The target is a JAB domain-containing protein from an unclassified Paenibacillus: MMKVANVIFMDKMVENEIYSHCIRKLNCHYMPEETMEQQAFGLVGGRIDNNVLSVQMVIPLCENFRYDQSMRDDMNEAIINYSIPAELAVEERAWTASPKEVQKALALFDKYDLSLIGSYHMHHENSWNGIQSKELPSKLDEYLARDSEMVMFIVYISDTGEAKVRAFYEGKLGEEIKIFLK

The starting design is a 91-residue minibinder: MEEEKLEEIIELFRRRGYESYEPILIIYIRLRRKVQQQKNKEEKKEILEEFIEVLKENPDKAKRFIAMLKEDGFLFKVSDGVRKKLYEIIR

The site has a largely nonpolar stretch, including the target's Phe65, Met71, Pro99, Val102, Leu106 and Leu116, bordered by acidic residues such as Asp74, Asp110, Asp147 and Glu149. The binder lays its second helix across this surface, with its first helix beside the target loop around Asp147. All structures and binding outcomes here are computed, and none has been measured.

## Design 1: R33K

Arg33, on the binder's second helix, only grazes the target's Leu116. Is R33K predicted to improve the binder? It appears not; modelled binding worsens sharply.

The variant has no reliable placement on the target. Lysine keeps the charge, so arginine's reach or broad hydrogen-bonding tip may matter, though such a faint contact explains little.

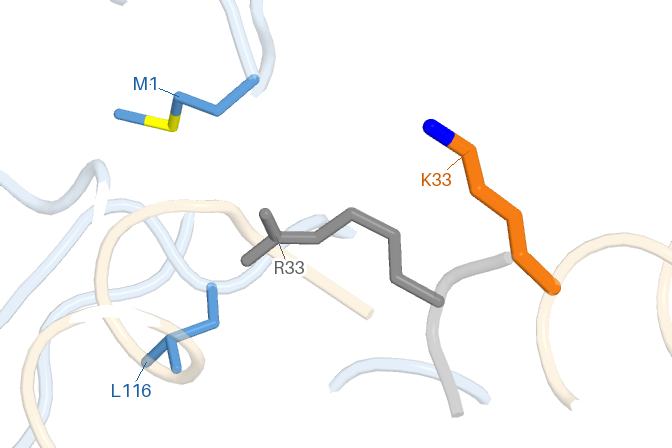
R33K laid onto the earlier pose near the target's Met1 and Leu116, with the old side chain gray, the new one orange and target residues blue. These views use one predicted model apiece and draw its polar contacts as dashes; the text counts only contacts that most of the models share.

## Design 2: E19P and L75F

The binder's Glu19, in a loop, brushes the target's Asp74, while Leu75 in helix 5 brushes the target's Gln103. Do E19P and L75F bring a gain in affinity? No, predicted affinity drops steeply.

No clear binding arrangement emerges. Proline could strain the loop, or phenylalanine could crowd its neighbours, but the two effects cannot be separated.

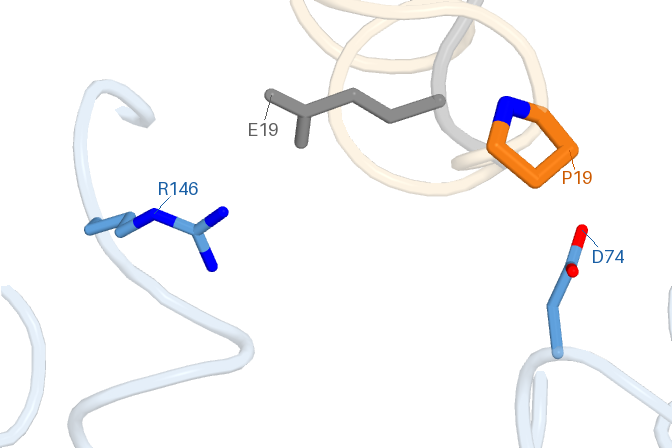
E19P laid onto the earlier pose, with the target's Asp74 and Arg146.

## Design 3: R32Y

Arg32 in helix 2 rests against the target's Leu106 and forms a salt bridge with its Asp110. Does R32Y disrupt association? Yes, the modelled association is badly disrupted.

The binder's position becomes uncertain. Arginine offers a hydrocarbon stem to the leucine and a positive tip to the aspartate, and neutral tyrosine probably cannot do both jobs.

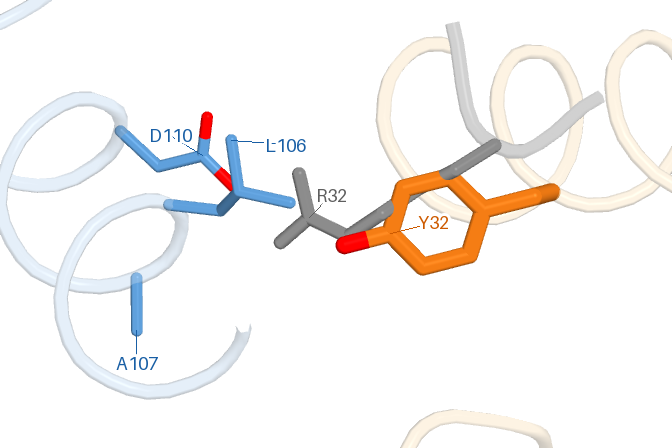
R32Y laid onto the earlier pose, with the target's Leu106 and Asp110.

## Design 4: R16W and R33F

Arg16 in helix 1 pairs with the target's Asp147. Despite their like charges, it also lies against the target's Arg146 and hydrogen-bonds to its backbone. Arg33 skims the target's Leu116. Is the binder improved by R16W and R33F? It appears not; predicted binding is far worse.

There is no dependable complex to inspect. Swapping positive charges for aromatic rings plausibly suits this acidic region poorly, though either mutation could be responsible.

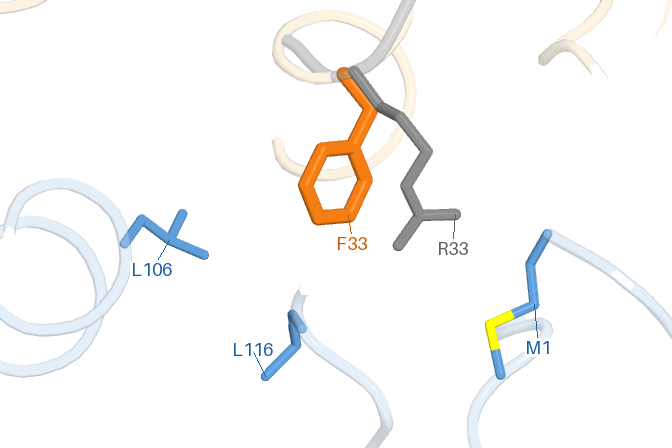
R33F laid onto the earlier pose, with the target's Met1, Leu106 and Leu116.

## Design 5: E2I and Y21G

The binder's Glu2 lightly touches the target's first residues. Tyr21, at the start of helix 2, nestles among the target's Phe65, Met71, Thr96 and Pro99 and hydrogen-bonds to the backbone of Ala97. Do E2I and Y21G raise affinity? No, computed affinity falls a long way.

The binder finds no convincing seat. Losing the ring is the likelier cause, since glycine leaves nothing to fill that space, but E2I may contribute.

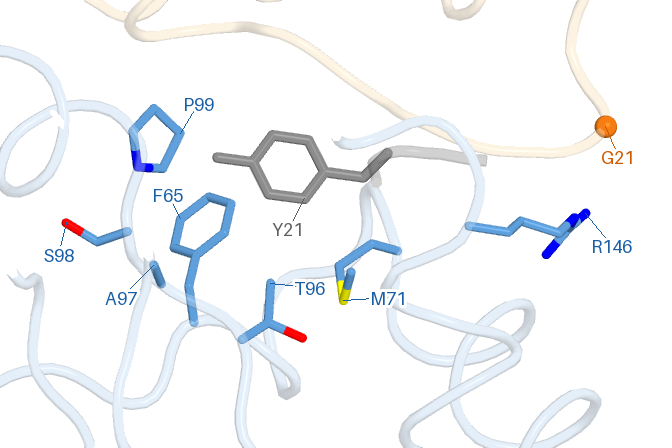
Y21G laid onto the earlier pose, with the target's Phe65, Met71, Thr96, Ala97 and Pro99.

## Design 6: R15Y

Arg15 in helix 1 makes a salt bridge with the target's Asp147. Does R15Y disrupt association? Yes, and severely, according to the prediction.

The complex is no longer well defined. Tyrosine cannot form the salt bridge, but its bulky ring could equally be the trouble.

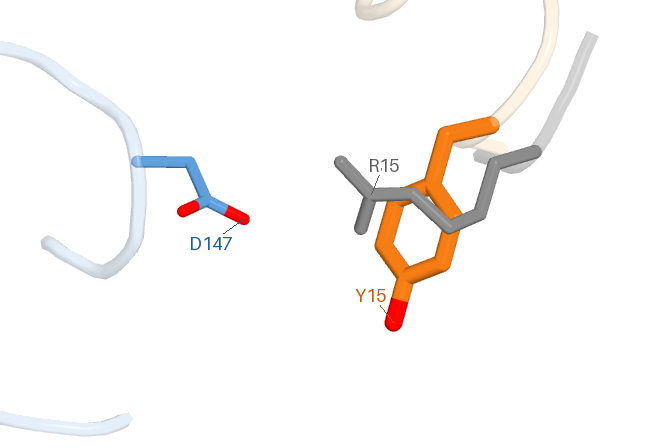
R15Y beside the target's Asp147.

## Design 7: R16K

Arg16 holds the target's Asp147 by charge and its Arg146 by packing and a backbone hydrogen bond. Is the binder improved by R16K? It appears not; predicted binding worsens.

Lys16 keeps the salt bridge but loses both favorable contacts with Arg146, while their like charges stay close. The binder's Met1 and Asp72 also lose contacts. Arginine's flat tip probably provides a fit that charge alone cannot. The starting design remains the running best.

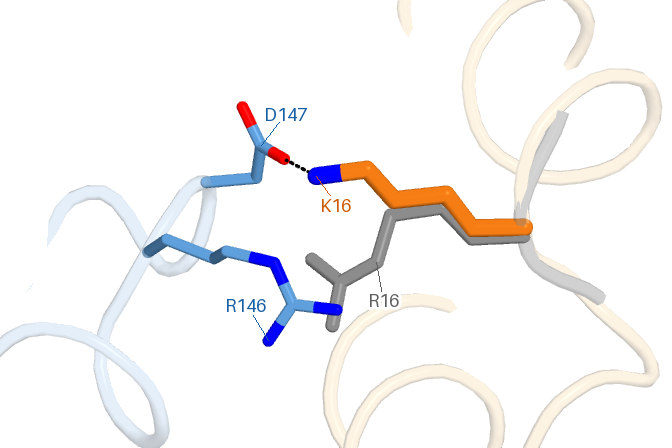
R16K with the target's Arg146 and Asp147.

## Design 8: E22F

Glu22 in helix 2 makes only glancing contact with the target's Thr96 and Leu144. Is E22F a gain-of-affinity mutation? Yes, predicted affinity improves.

Phe22 settles against the target's Met71, Asp74, Met75, Tyr143 and Leu144, and the binder's Tyr21 gains a backbone hydrogen bond to Asp74. Burying a ring in this mostly nonpolar patch apparently outweighs the packing lost by the binder's Leu25, Asp72 and Phe74. E22F joins the running best.

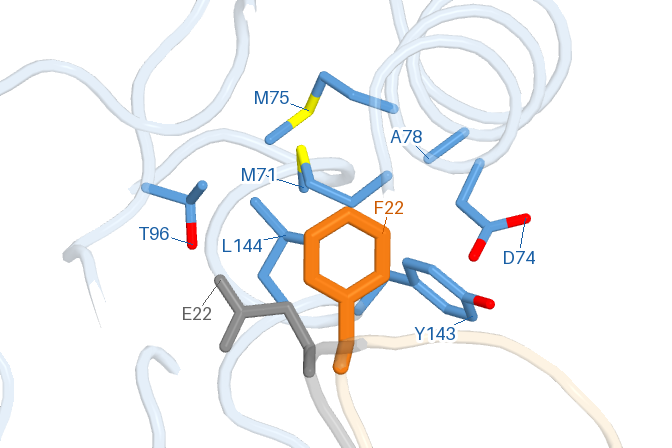
E22F among the target's Met71, Asp74, Met75, Tyr143 and Leu144.

## Design 9: L69M

Leu69, in the binder's fourth helix, has no lasting contact with the target. Does L69M disrupt association? Yes, the computed association suffers greatly.

The binder no longer docks with any certainty. Interface contacts do not explain this; perhaps leucine supports the binder's own fold.

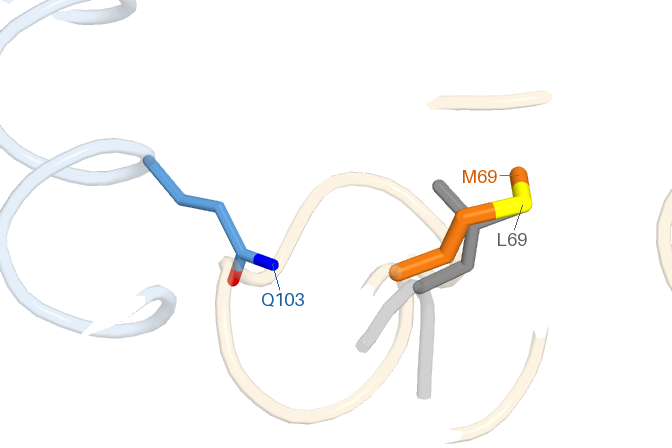
L69M laid onto the earlier pose, with the target's Gln103.

## Design 10: E4R and R15T

In helix 1, Glu4 sits near the like-charged Glu149 of the target, and Arg15 pairs with the target's Asp147. Is the binder improved by E4R and R15T? It appears so; modelled binding strengthens.

Neither new residue keeps steady contact, but the binder's Arg33 now hydrogen-bonds to the backbone of the target's Leu116. Relief of charge repulsion may help, though neither mutation can be credited alone. The Arg15 salt bridge is dispensable here, hinting that tyrosine's shape contributed to the earlier setback. Both mutations are carried forward.

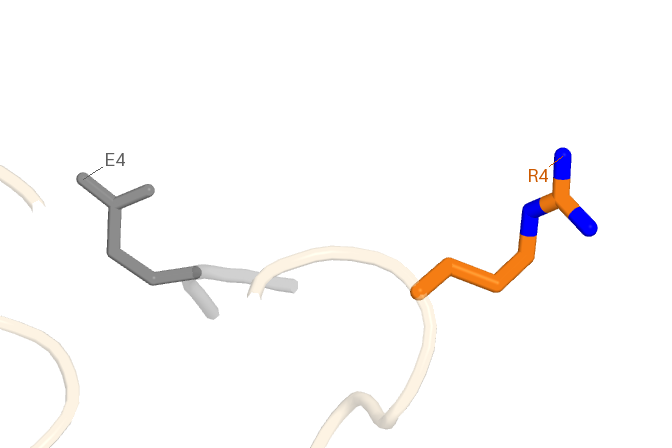
E4R, with the old binder laid onto the new pose and no target residue close enough to draw.

## Design 11: Q36R and E71G

In the running best, Gln36 in helix 2 only just reaches the target's Asp110. Glu71 in helix 4 skims the target's Pro99, Lys100 and Gln103. Do Q36R and E71G raise affinity? Yes, affinity is predicted to rise.

Arg36 lies against the target's Asp110, forms salt bridges with it and Asp113, and hydrogen-bonds to the backbone of Leu114. Gly71 merely brushes Gln103. The binder's Tyr28 also gains packing on the target's Leu106, and Arg33 pairs with the target's Glu149. A long positive side chain looks well matched to this acidic corner, although E71G may share the credit. Both enter the running best.

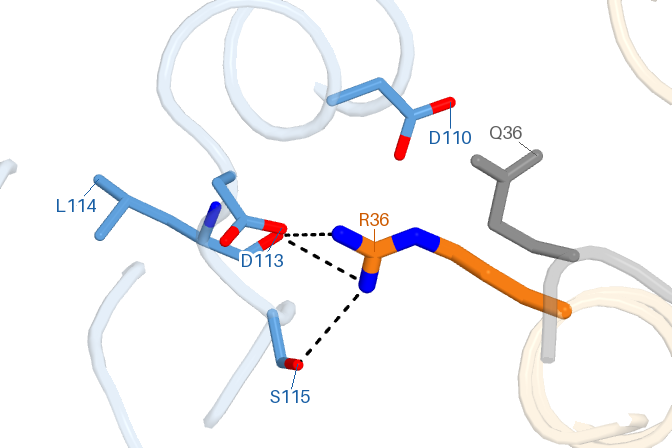
Q36R with the target's Asp110, Asp113 and Leu114.

## Design 12: R32Y and L55M

Arg32 still spans the target's Leu106 and Asp110, while Leu55 in helix 3 makes no steady contact. Do R32Y and L55M disrupt association? Yes, predicted association is much weaker.

Tyr32 keeps the leucine contact but offers Asp110 only a hydrogen bond, and Met55 stays off the interface. The Tyr28 packing and the salt bridges from Arg33 to the target's Glu149 and from Arg36 to its Asp113 disappear. Losing the charge at position 32 is a plausible cause, with L55M's share unknown.

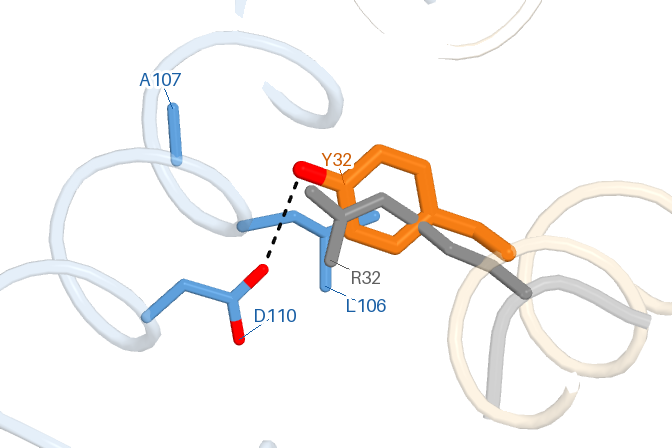
R32Y with the target's Leu106 and Asp110.

## Design 13: Y21G and R32Y

Tyr21 now sits against the target's Phe65, Met71 and Pro99, and Arg32 against its Leu106 and Asp110. Is the binder improved by Y21G and R32Y? It appears not; computed binding is far poorer.

Gly21 retains just a trace of contact with Met71. Tyr32 rests on Leu106 and hydrogen-bonds to its backbone and to Asp110, while Arg33 loses its salt bridge. New packing by the binder's Leu25 and Met68 apparently cannot compensate for the missing ring and charge pairs.

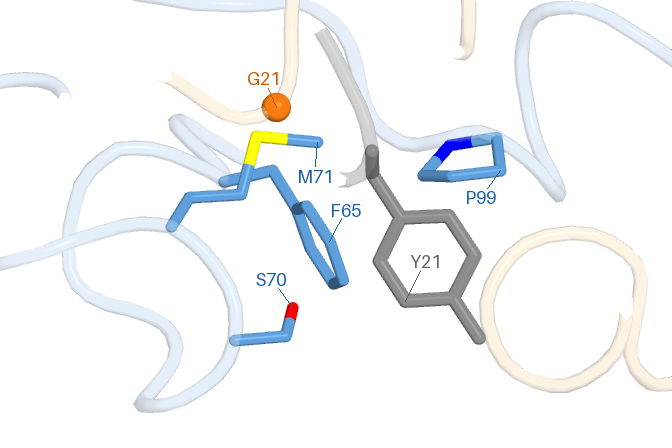
Y21G with the target's Phe65, Met71 and Pro99.

## Design 14: R32Y and G73E

Arg32 pairs with the target's Asp110 beside Leu106, and Gly73 in helix 5 has no regular target contact. Do R32Y and G73E bring a gain in affinity? No, they reduce predicted affinity.

Glu73 stays clear of the target. Tyr32 lies against both Leu106 and Asp110 and hydrogen-bonds to the latter, while Arg33 trades its salt bridge with the target's Glu149 for a backbone hydrogen bond. Every design with Tyr32 has fared worse, suggesting that a hydrogen bond is a poor substitute for this charge pair.

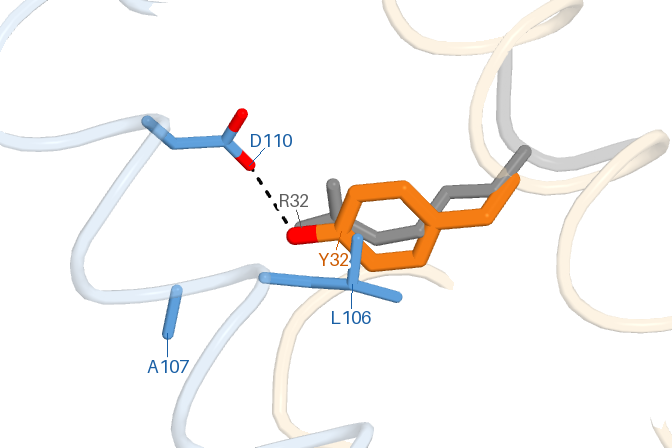
R32Y beside the target's Leu106 and Asp110.

## Design 15: R32K and G71H

Arg32 engages the target's Leu106 and Asp110, while Gly71 brushes its Gln103. Do R32K and G71H disrupt association? Yes, the modelled association deteriorates sharply.

No trustworthy arrangement remains. Lysine may lack arginine's reach, or histidine may crowd the target helix; this pair cannot tell us which.

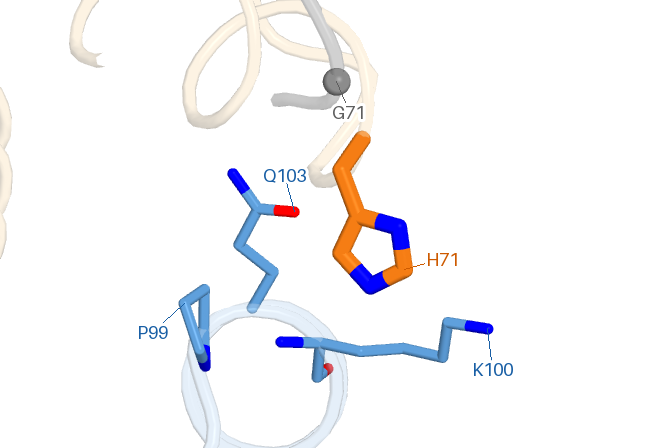
G71H laid onto the earlier pose, with the target's Pro99, Lys100 and Gln103.

## What this target wants

The overall best is design 11, which carries E4R, R15T, E22F, Q36R and E71G and is predicted to bind far better than the start: MEERKLEEIIELFRTRGYESYFPILIIYIRLRRKVRQQKNKEEKKEILEEFIEVLKENPDKAKRFIAMLKGDGFLFKVSDGVRKKLYEIIR

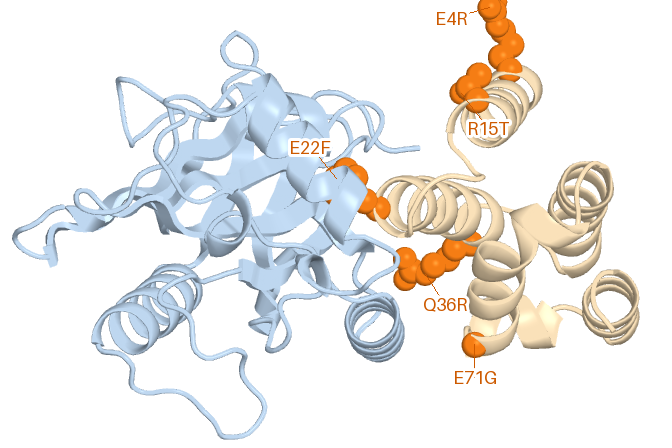
The whole final complex, with the target pale blue, the binder pale orange and the changed side chains as orange spheres.

The predictions favor an interface carried by the binder's second helix. At its start, aromatic rings fill nonpolar space: Tyr21 against the target's Phe65, Met71 and Pro99, and Phe22 against its Met71 and Leu144. The binder's Leu25, Tyr28 and Ile29 continue the packing over the target's Val102, Leu106 and Leu116, though they were never varied.

Around that core, the predictions favor arginines facing the target's acids. Binder position 16 pairs with Asp147, positions 30 (also unvaried) and 33 with Glu149, position 32 with Asp110, and position 36 with Asp110 and Asp113. Position 15 can do without its charge, at least as threonine alongside Arg4.

They disfavor lysine at 16 or 33, tyrosine at 15 or 32, and methionine at 69, each tested alone. Glycine at 21, lysine at 32 and aromatics at 16 and 33 also look worth avoiding, although they appeared only alongside other mutations.